# A nanobody interface with Alishewanella TonB

The binder covered a surface of the energy transducer TonB from Alishewanella that comprised a helical region rich in tryptophan, a leucine-rich loop, the adjoining strand and a nearby acidic patch. All structures and outcomes described here came from computational prediction, and no affinity was measured.

Target sequence: MEEARAGGEGCATIEYVVTPDYQLHDVVALDASNRFFAREAKAAILKWQWQQLPAGLLTEPVKLQTRFEFCLETVEGRCDPEQLNARTQCRGDDMLPAVGYRVLVRS

Starting nanobody (VHH): QVQLQESGGGLVQPGGSLRLSCAASGRTLSAFIMSWFRQAPGKEREFVATAFRSGSRIFYADSVQGRFTVSRDNAKNTVYLQMNSLKPEDTAVYYCAIIRPVPDDGISVYWGQGTQVTVSS

This is the structural model for those sequences.
Amino acid sequence: MEEARAGGEGCATIEYVVTPDYQLHDVVALDASNRFFAREAKAAILKWQWQQLPAGLLTEPVKLQTRFEFCLETVEGRCDPEQLNARTQCRGDDMLPAVGYRVLVRS
Amino acid sequence: QVQLQESGGGLVQPGGSLRLSCAASGRTLSAFIMSWFRQAPGKEREFVATAFRSGSRIFYADSVQGRFTVSRDNAKNTVYLQMNSLKPEDTAVYYCAIIRPVPDDGISVYWGQGTQVTVSS
């Protein structure tokens, strides 16, 4: 119920291993504002179209830690990356905005 | 839309140096990965170097390890490639790439137009 009341905004930090052939392993949530955003962040990483990336970006398996800041762009500039990056609820300096285009419309 | 502008290419003798830069403009100041690729005539595009936004994870192709250095200025949303000890084999068009996740589970790769590097006697 918390995720429904959050209006689609929150954060999560996910740790995962990516191999050079773009296979993912060991996907775990380290932080989250609630369980819904942990689940959404894991799902997003697993659904990314990794195979569309150019070959060779990674020369060895790498453990990455990605902080997702879920934000709804209800007005232009609301989800400015610099402002999202400054938030401190979830850990990690490799922040990726997860900006939603499903605007909460009250009309 | 993301706009990428590469600069710094040119003609240089073997053993020389060049510094490439790639500035991103628009609303993608949070690029997840900034990378360099190159393509020589008649060959497939190949990876050169990658820098993550934080700068803590950097990868190089074996062919350039120890000669090229990538760096990233997050305030300017710019990635640099310092190329030292250049060899004729480094002759190619060098492309900047920005990679970021997008809404709806996508990953987008944005390519620059390329800058020519020519290493010849």
């Amino acid at each position: 119920m918390e995720e429904a009341r959050a209006g689609g905004e929150g954060c999560a930090t996910i740790e995962y291993v990516v191999t050079p052939d773009y296979q993912l392993h060991d996907v775990v949530a380290l932080d989250a504002s609630n369980r819904f955003f942990a689940r959404e962040a894991k799902a997003a990483i697993l659904k990314w179209q990794w195979q569309q990336l150019p070959a060779g970006l990674l020369t060895e398996p790498v453990k990455l830690q990605t902080r997702f800041e879920f934000c709804l762009e209800t007005v232009e500039g609301r989800c400015d990356p610099e402002q999202l990056n400054a938030r401190t609820q979830c850990r990690g300096d490799d922040m990726l905005p997860a900006v939603g285009y499903r605007v909460l419309v009250r009309s | 839309q993301v706009q990428l502008q590469e600069s710094g290419g040119g003609l240089v003798q073997p053993g020389g140096s060049l510094r490439l830069s790639c500035a991103a403009s628009g609303r993608t100041l949070s690029a997840f990965i900034m990378s360099w690729f190159r393509q020589a005539p008649g060959k497939e595009r190949e990876f050169v170097a990658t820098a993550f936004r934080s700068g803590s994870r950097i990868f190089y192709a074996d062919s350039v390890q120890g000669r090229f250095t990538v760096s990233r200025d997050n305030a300017k949303n710019t990635v640099y490639l310092q190329m030292n000890s250049l060899k004729p084999e480094d002759t190619a068009v060098y492309y900047c790439a920005i990679i970021r996740p997008v809404p709806d589970d996508g990953i987008s790769v944005y390519w620059g137009q390329g800058t020519q590097v020519t290493v010849s006697s």

Residues were numbered sequentially along each chain, not by an antibody scheme. In the starting model, the binder's framework residues F37, F47 and W111 covered the target loop around P54 and L57. CDR1 and CDR2 met the strand bearing V62 and L64, with CDR2 also reaching the acidic patch at D93, while CDR3 lay across the target's K47, W48 and W50. Each variant was made from the current lead, initially this design, and compared with it.

## CDR contacts across the site

The first variant swapped F to T at position 32 in CDR1, and the predicted outcome was essentially no change in affinity. The phenylalanine had rested on the target's L64, whereas threonine formed a hydrogen bond with its D94. A polar contact may have compensated for a hydrophobic one, but the swap was not kept.

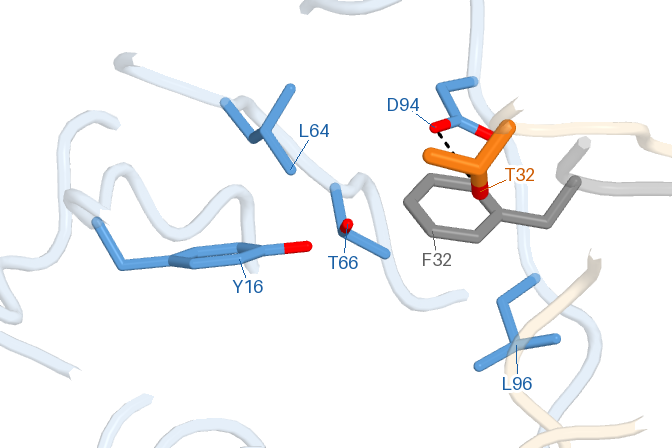
F to T at position 32 near target L64 and D94, with the old side chain gray, the new one orange and target residues blue. Only one of the repeated predictions is pictured each time, with dashes for its possible hydrogen bonds; some don't hold up in repeat predictions, and the text doesn't count them.

With S to L at position 35, D to W at position 105 and V to L at position 109, the binder was predicted to roughly match the current lead. The leucines made fuller contact with the target's L57 and P54, respectively. Tryptophan retained the contact with target K47, reached A44 and formed a backbone hydrogen bond with Q49. However, the binder's I99 and W111 lost their contacts with L57 and P54, suggesting that packing had merely been redistributed. The lead was unchanged.

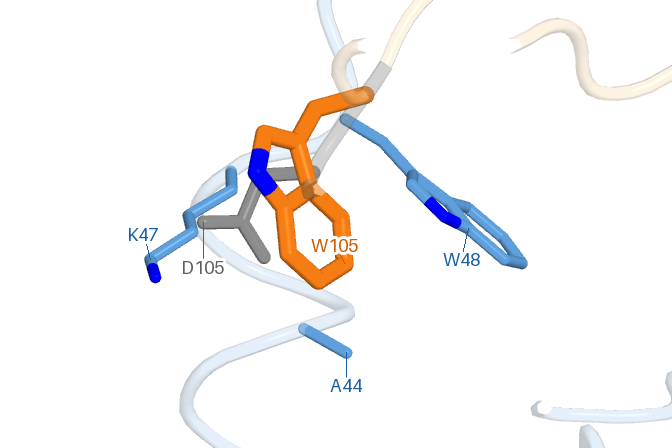
D to W at position 105, with target A44, K47 and W48.

Predicted affinity after three CDR2 swaps, R to Y at position 53, S to R at position 54 and F to M at position 59, was about the same. Tyrosine lost the hydrogen bond to the backbone of target D93, while the new arginine lay against that residue. Methionine kept contact with target L58 and E60 and exchanged V62 for T59. These gains and losses may have cancelled, and none of the swaps was retained.

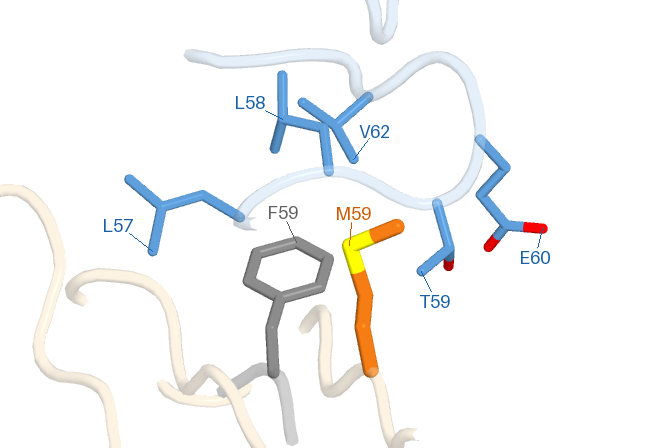
F to M at position 59, with target L58, T59, E60 and V62.

For V to I at position 109 in CDR3, the computed binding was practically unaltered. Isoleucine settled against target P54, which valine had only grazed, but the binder's I99 and W111 again lost their contacts. Extra bulk here offered no evident benefit and was not adopted.

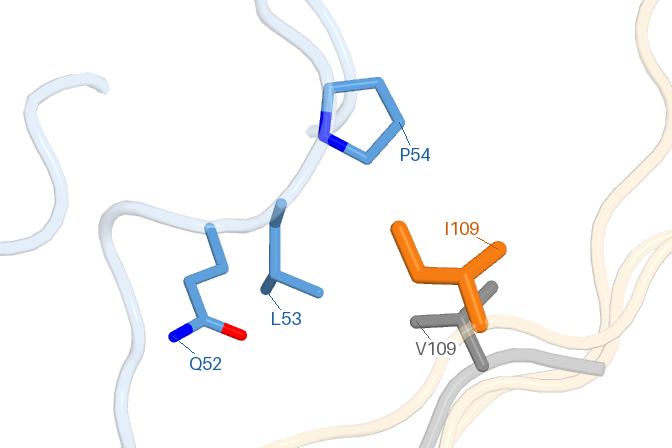
V to I at position 109, with target Q52, L53 and P54.

## The leucine-rich loop and the acidic patch

The binder was next altered by T to Y at position 50 in CDR2 and I to V at position 99 in CDR3. Its predicted grip loosened, and the variant was dropped. The binder's T50 had skimmed target L57, and its I99 had rested on L53 and L57. The variant could not be docked with confidence, so crowding by tyrosine and reduced packing by valine remained only possibilities.

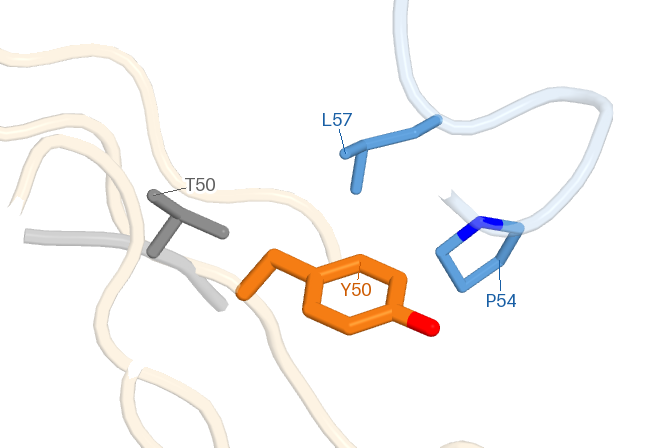
T to Y at position 50, with target P54 and L57.

As a single change to the current lead, S to R at position 54 gave a weaker predicted binder and was discarded. Serine had made marginal contact with target D94, and arginine yielded no reliable placement. Because the same swap had been tolerated alongside changes at positions 53 and 59, its effect seemed to depend on its neighbours.

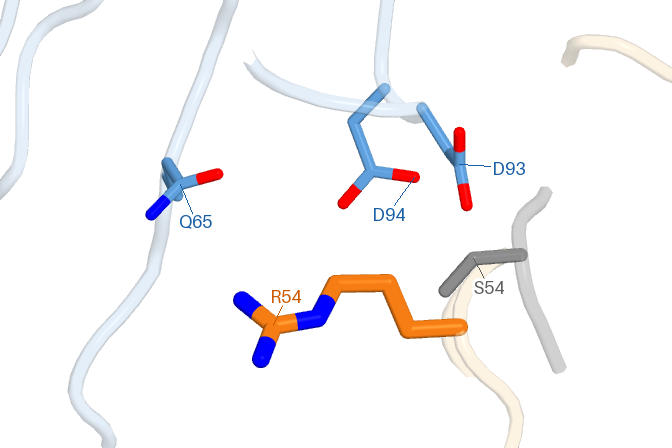
S to R at position 54, with target Q65, D93 and D94.

The next variant carried P to R at position 101 in CDR3, with a predicted gain of affinity. Arginine preserved proline's packing against target W48 and L96 and added a hydrogen bond to T66 and a salt bridge with D94. Its long aliphatic stem and charged tip probably suited a site where hydrophobic and acidic residues lay side by side. This variant became the current lead.

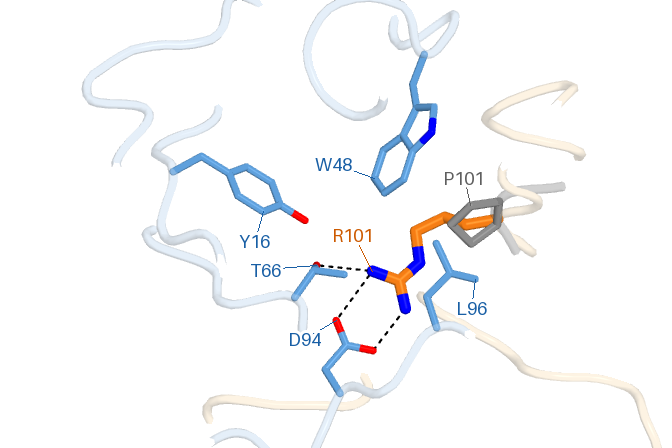
P to R at position 101, with target W48, T66, D94 and L96.

## The tryptophan face and the adjoining strand

With F to I at position 32 and I to S at position 99, the binder was expected to underperform the current lead. In that lead, binder F32 spanned target W50 and L64, but isoleucine reached only W50. Serine largely gave up the contact with target L53, and the binder's R101 lost its hydrogen bond to T66. Reduced hydrophobic coverage was a plausible cause, although the two effects could not be separated. Neither swap was kept.

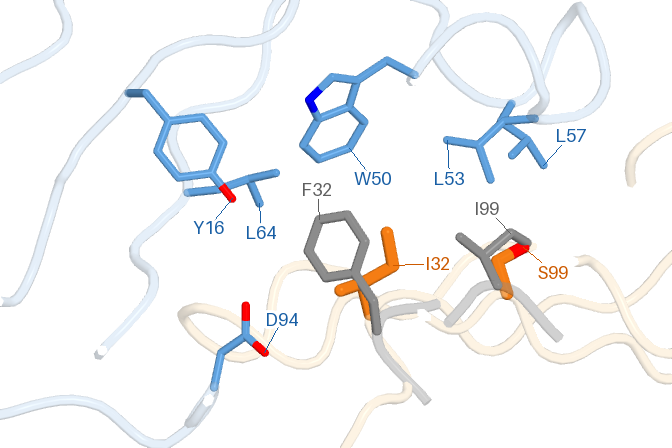
F to I at position 32 and I to S at position 99, with target W50, L53, L57 and L64.

Modelled affinity after F to V at position 32, D to N at position 104 and G to H at position 106 was greatly reduced. The original residues had, respectively, covered target W50 and L64, hydrogen-bonded to target Y101 and brushed target W48. No dependable arrangement emerged for the variant, leaving the cause unresolved and the lead in place.

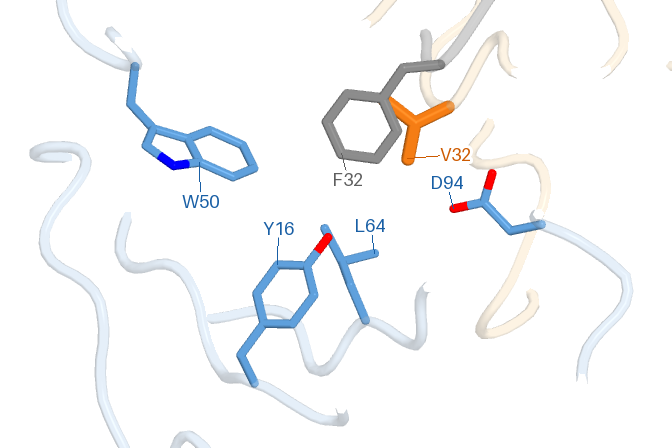
F to V at position 32, with target W50, L64 and D94.

For S to R at position 30 in CDR1 together with I to F at position 107 in CDR3, the computed binding was much tighter. Serine had made no lasting contact, whereas arginine lay along target M95 and hydrogen-bonded to its backbone. Phenylalanine retained isoleucine's contacts with target W48, W50 and L53 and added packing on Q49 and a backbone hydrogen bond to Q52. A broad aromatic ring plausibly suited this tryptophan-lined surface, although either swap could have contributed. Both entered the current lead.

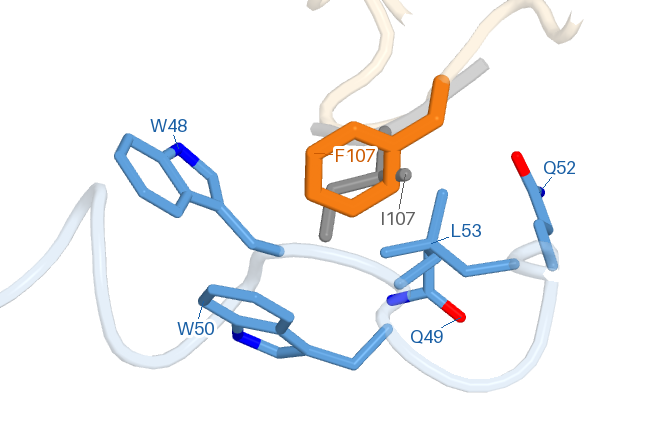
I to F at position 107, with target W48, Q49, W50, Q52 and L53.

The binder was then altered by G to T at position 55, R to M at position 101 and G to E at position 106. Its modelled grip loosened sharply. Threonine met target L64 and glutamate met Q52, while methionine still packed against W48 and L96 but could not reproduce arginine's bonds to T66 and D94. This suggested that packing alone was insufficient at position 101, though replacing the flexible glycines may also have been costly. The variant was set aside.

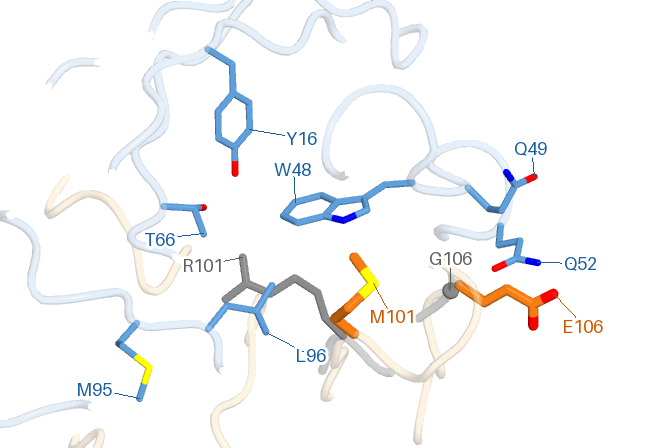
R to M at position 101 and G to E at position 106, with target W48, Q52, T66 and L96.

The variant with F to S at position 32 and S to V at position 54 was a far weaker predicted binder and was not retained. The new serine made no steady contact, whereas phenylalanine had touched target W50 and D94. The binder's S54 had rested on target L64 and hydrogen-bonded to the backbone of Q65. Valine, lacking a hydroxyl, instead lay against D93 and D94, probably a poor setting for a nonpolar group. The binder's R30 also disengaged from M95.

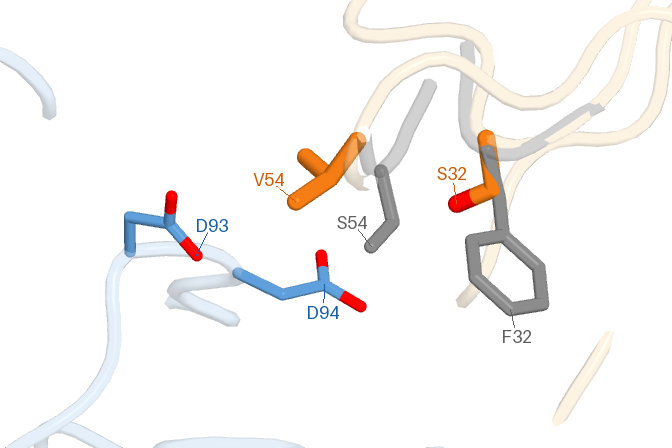
S to V at position 54 and F to S at position 32, with target D93 and D94 and the old binder superimposed on the new pose.

## The CDR2 and CDR3 flanks

Another variant combined F to Y at position 59, R to Y at position 101 and D to Y at position 105, with a predicted loss of affinity. The tyrosine at 59 lost contact with target L58, and the one at 105 extended to A44. At 101, tyrosine still packed on target W48 and L96 and hydrogen-bonded to T66 and D94, but could not form a salt bridge. The missing charge may have mattered, as may the binder's loss of contact between R30 and target M95. The lead stood.

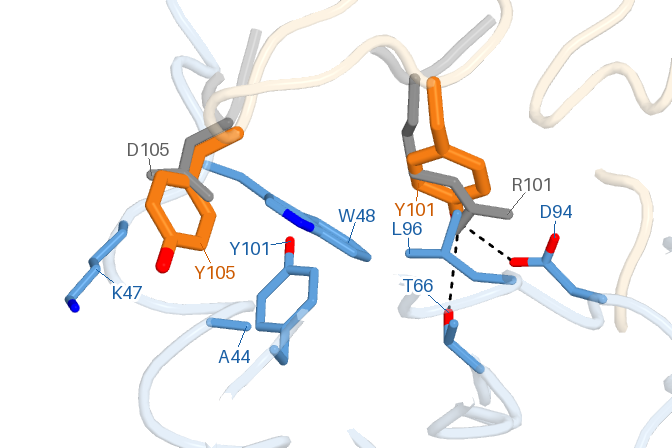
R to Y at position 101 and D to Y at position 105, with target A44, K47, W48, T66, D94 and L96.

With R to N at position 57 and F to I at position 107, the binder was predicted to fall short of the current lead. The shorter asparagine still touched target V62 and L64 but lost the hydrogen bond to the K63 backbone. Isoleucine kept Q49 and L53 while losing both target tryptophans and the bond to Q52. This was consistent with a preference for phenylalanine at 107, without isolating it. Neither swap was carried forward.

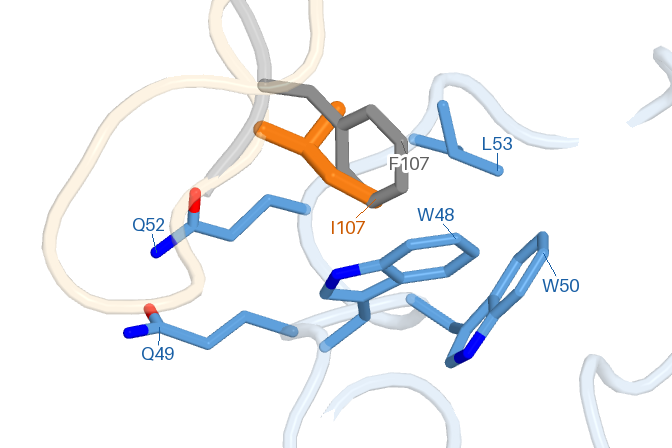
F to I at position 107, with target W48, Q49, W50, Q52 and L53.

Predicted affinity after S to G at position 56, F to S at position 59 and D to S at position 105 was improved. Position 56 had no stable target contact before or after, and serine at 105 preserved the contacts with target K47, W48 and Q49. Serine at 59 gave up packing on target E60 and V62 but kept L58 and hydrogen-bonded to both the backbone and side chain of T59. The binder's Y60 also gained a backbone bond to that threonine. A small polar residue may have allowed a closer fit along this loop, though the swaps were not tested separately. All three passed into the current lead.

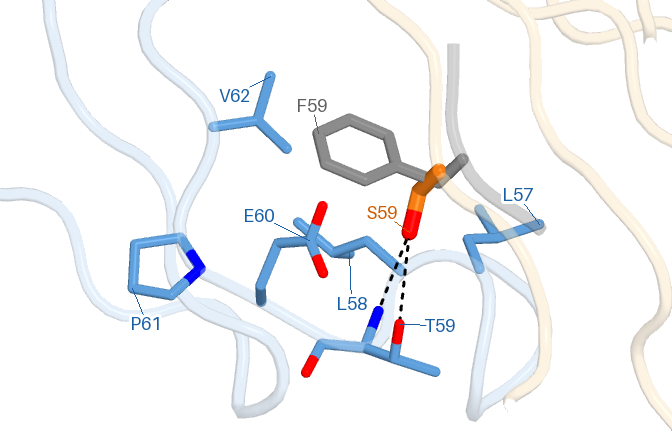
F to S at position 59, with target L58, T59, E60 and V62.

For R to S at position 30, S to D at position 54 and R to S at position 101, the computed binding was much weaker. The short serines scarcely reached target M95 and L96, and the bonds to M95, T66 and D94 disappeared. Aspartate lost the contacts with target L64 and Q65. Removing positive charges while adding a negative one near the acidic patch was probably unfavorable, and the variant was dropped.

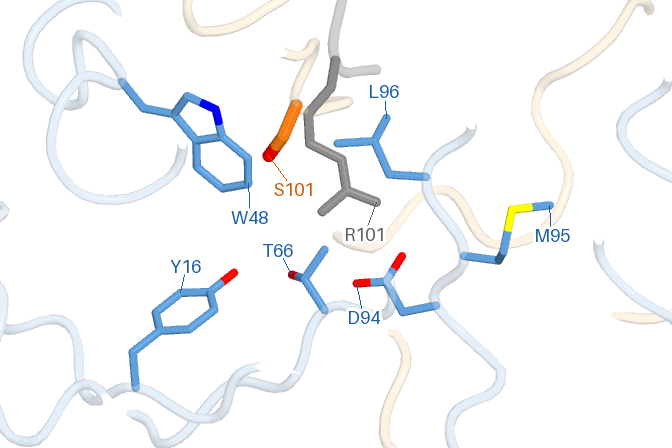
R to S at position 101, with target W48, T66, D94 and L96.

The binder was also altered by S to D at position 54 and I to P at position 99, which greatly loosened its predicted grip. Aspartate only grazed target Q65, lost L64 and may have been repelled by D93 and D94. Proline retained target L53 but not L57, and could have constrained the base of CDR3. The binder's G55 also lost its backbone bond to D93. The lead was kept.

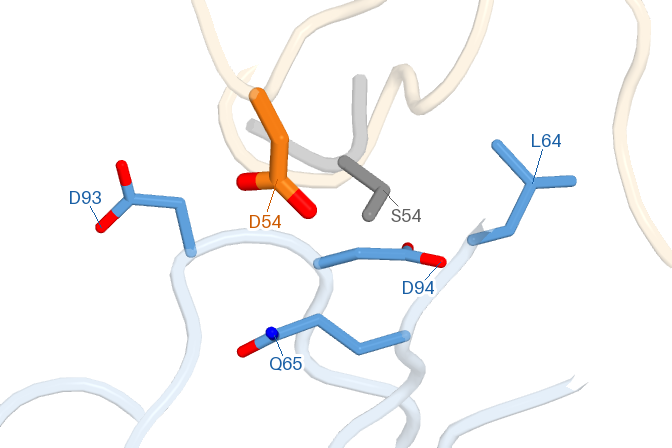
S to D at position 54, with target L64, Q65, D93 and D94.

The variant with F to Y at position 32, I to N at position 33 and S to P at position 105 was a much weaker predicted binder and was not adopted. Phenylalanine had touched target W48, W50, L64 and D94, and isoleucine had skimmed L53 and L57, but neither replacement held a steady contact. Proline kept the backbone bond with target Q49 while leaving K47 and W48. The binder shifted on the target, perhaps because the more polar CDR1 fitted the hydrophobic surface poorly.

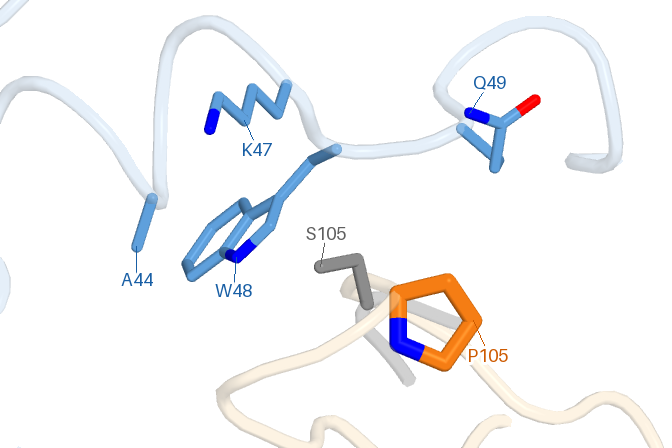
S to P at position 105, with target A44, K47, W48 and Q49.

## The final complex

The best design carried R30, G56, S59, R101, S105 and F107 in place of the starting residues. It was predicted to bind far better than the starting nanobody, with a confidently modelled interface.

Final sequence: QVQLQESGGGLVQPGGSLRLSCAASGRTLRAFIMSWFRQAPGKEREFVATAFRSGGRISYADSVQGRFTVSRDNAKNTVYLQMNSLKPEDTAVYYCAIIRRVPDSGFSVYWGQGTQVTVSS

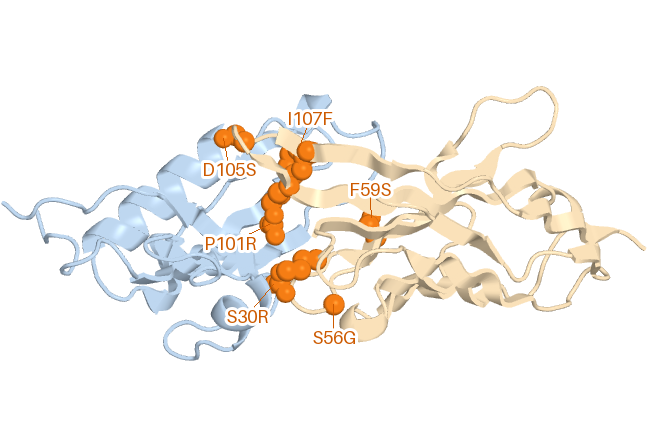
The final complex, with the target pale blue, the binder pale orange and side chains that differ from the start as orange spheres.

## What the target wanted from a binder

The predictions favored hydrophobic coverage of the target's tryptophans and leucines, bordered by polar contacts. Binder F107 and F32 covered target W48 and W50, while I99 and the framework residues F37, F47 and W111 lay along the loop from L53 to L57. Arginine at binder position 101 had the clearest individual support, combining packing with bonds to target T66 and D94. Arginines at 30 and 57 reached the target backbone, and small hydroxyl-bearing residues at 50, 54 and 59 bonded to the loop and strand, although their separate contributions were less certain.

The predictions argued against uncharged replacements at binder position 101, aspartate at 54 beside the acidic patch, and smaller or more polar residues at 99, all on evidence from combined swaps. Phenylalanine was the safer choice at 32, although threonine was tolerated in the starting design. Added bulk at 35, 105 or 109 brought new contacts without a predicted gain in affinity.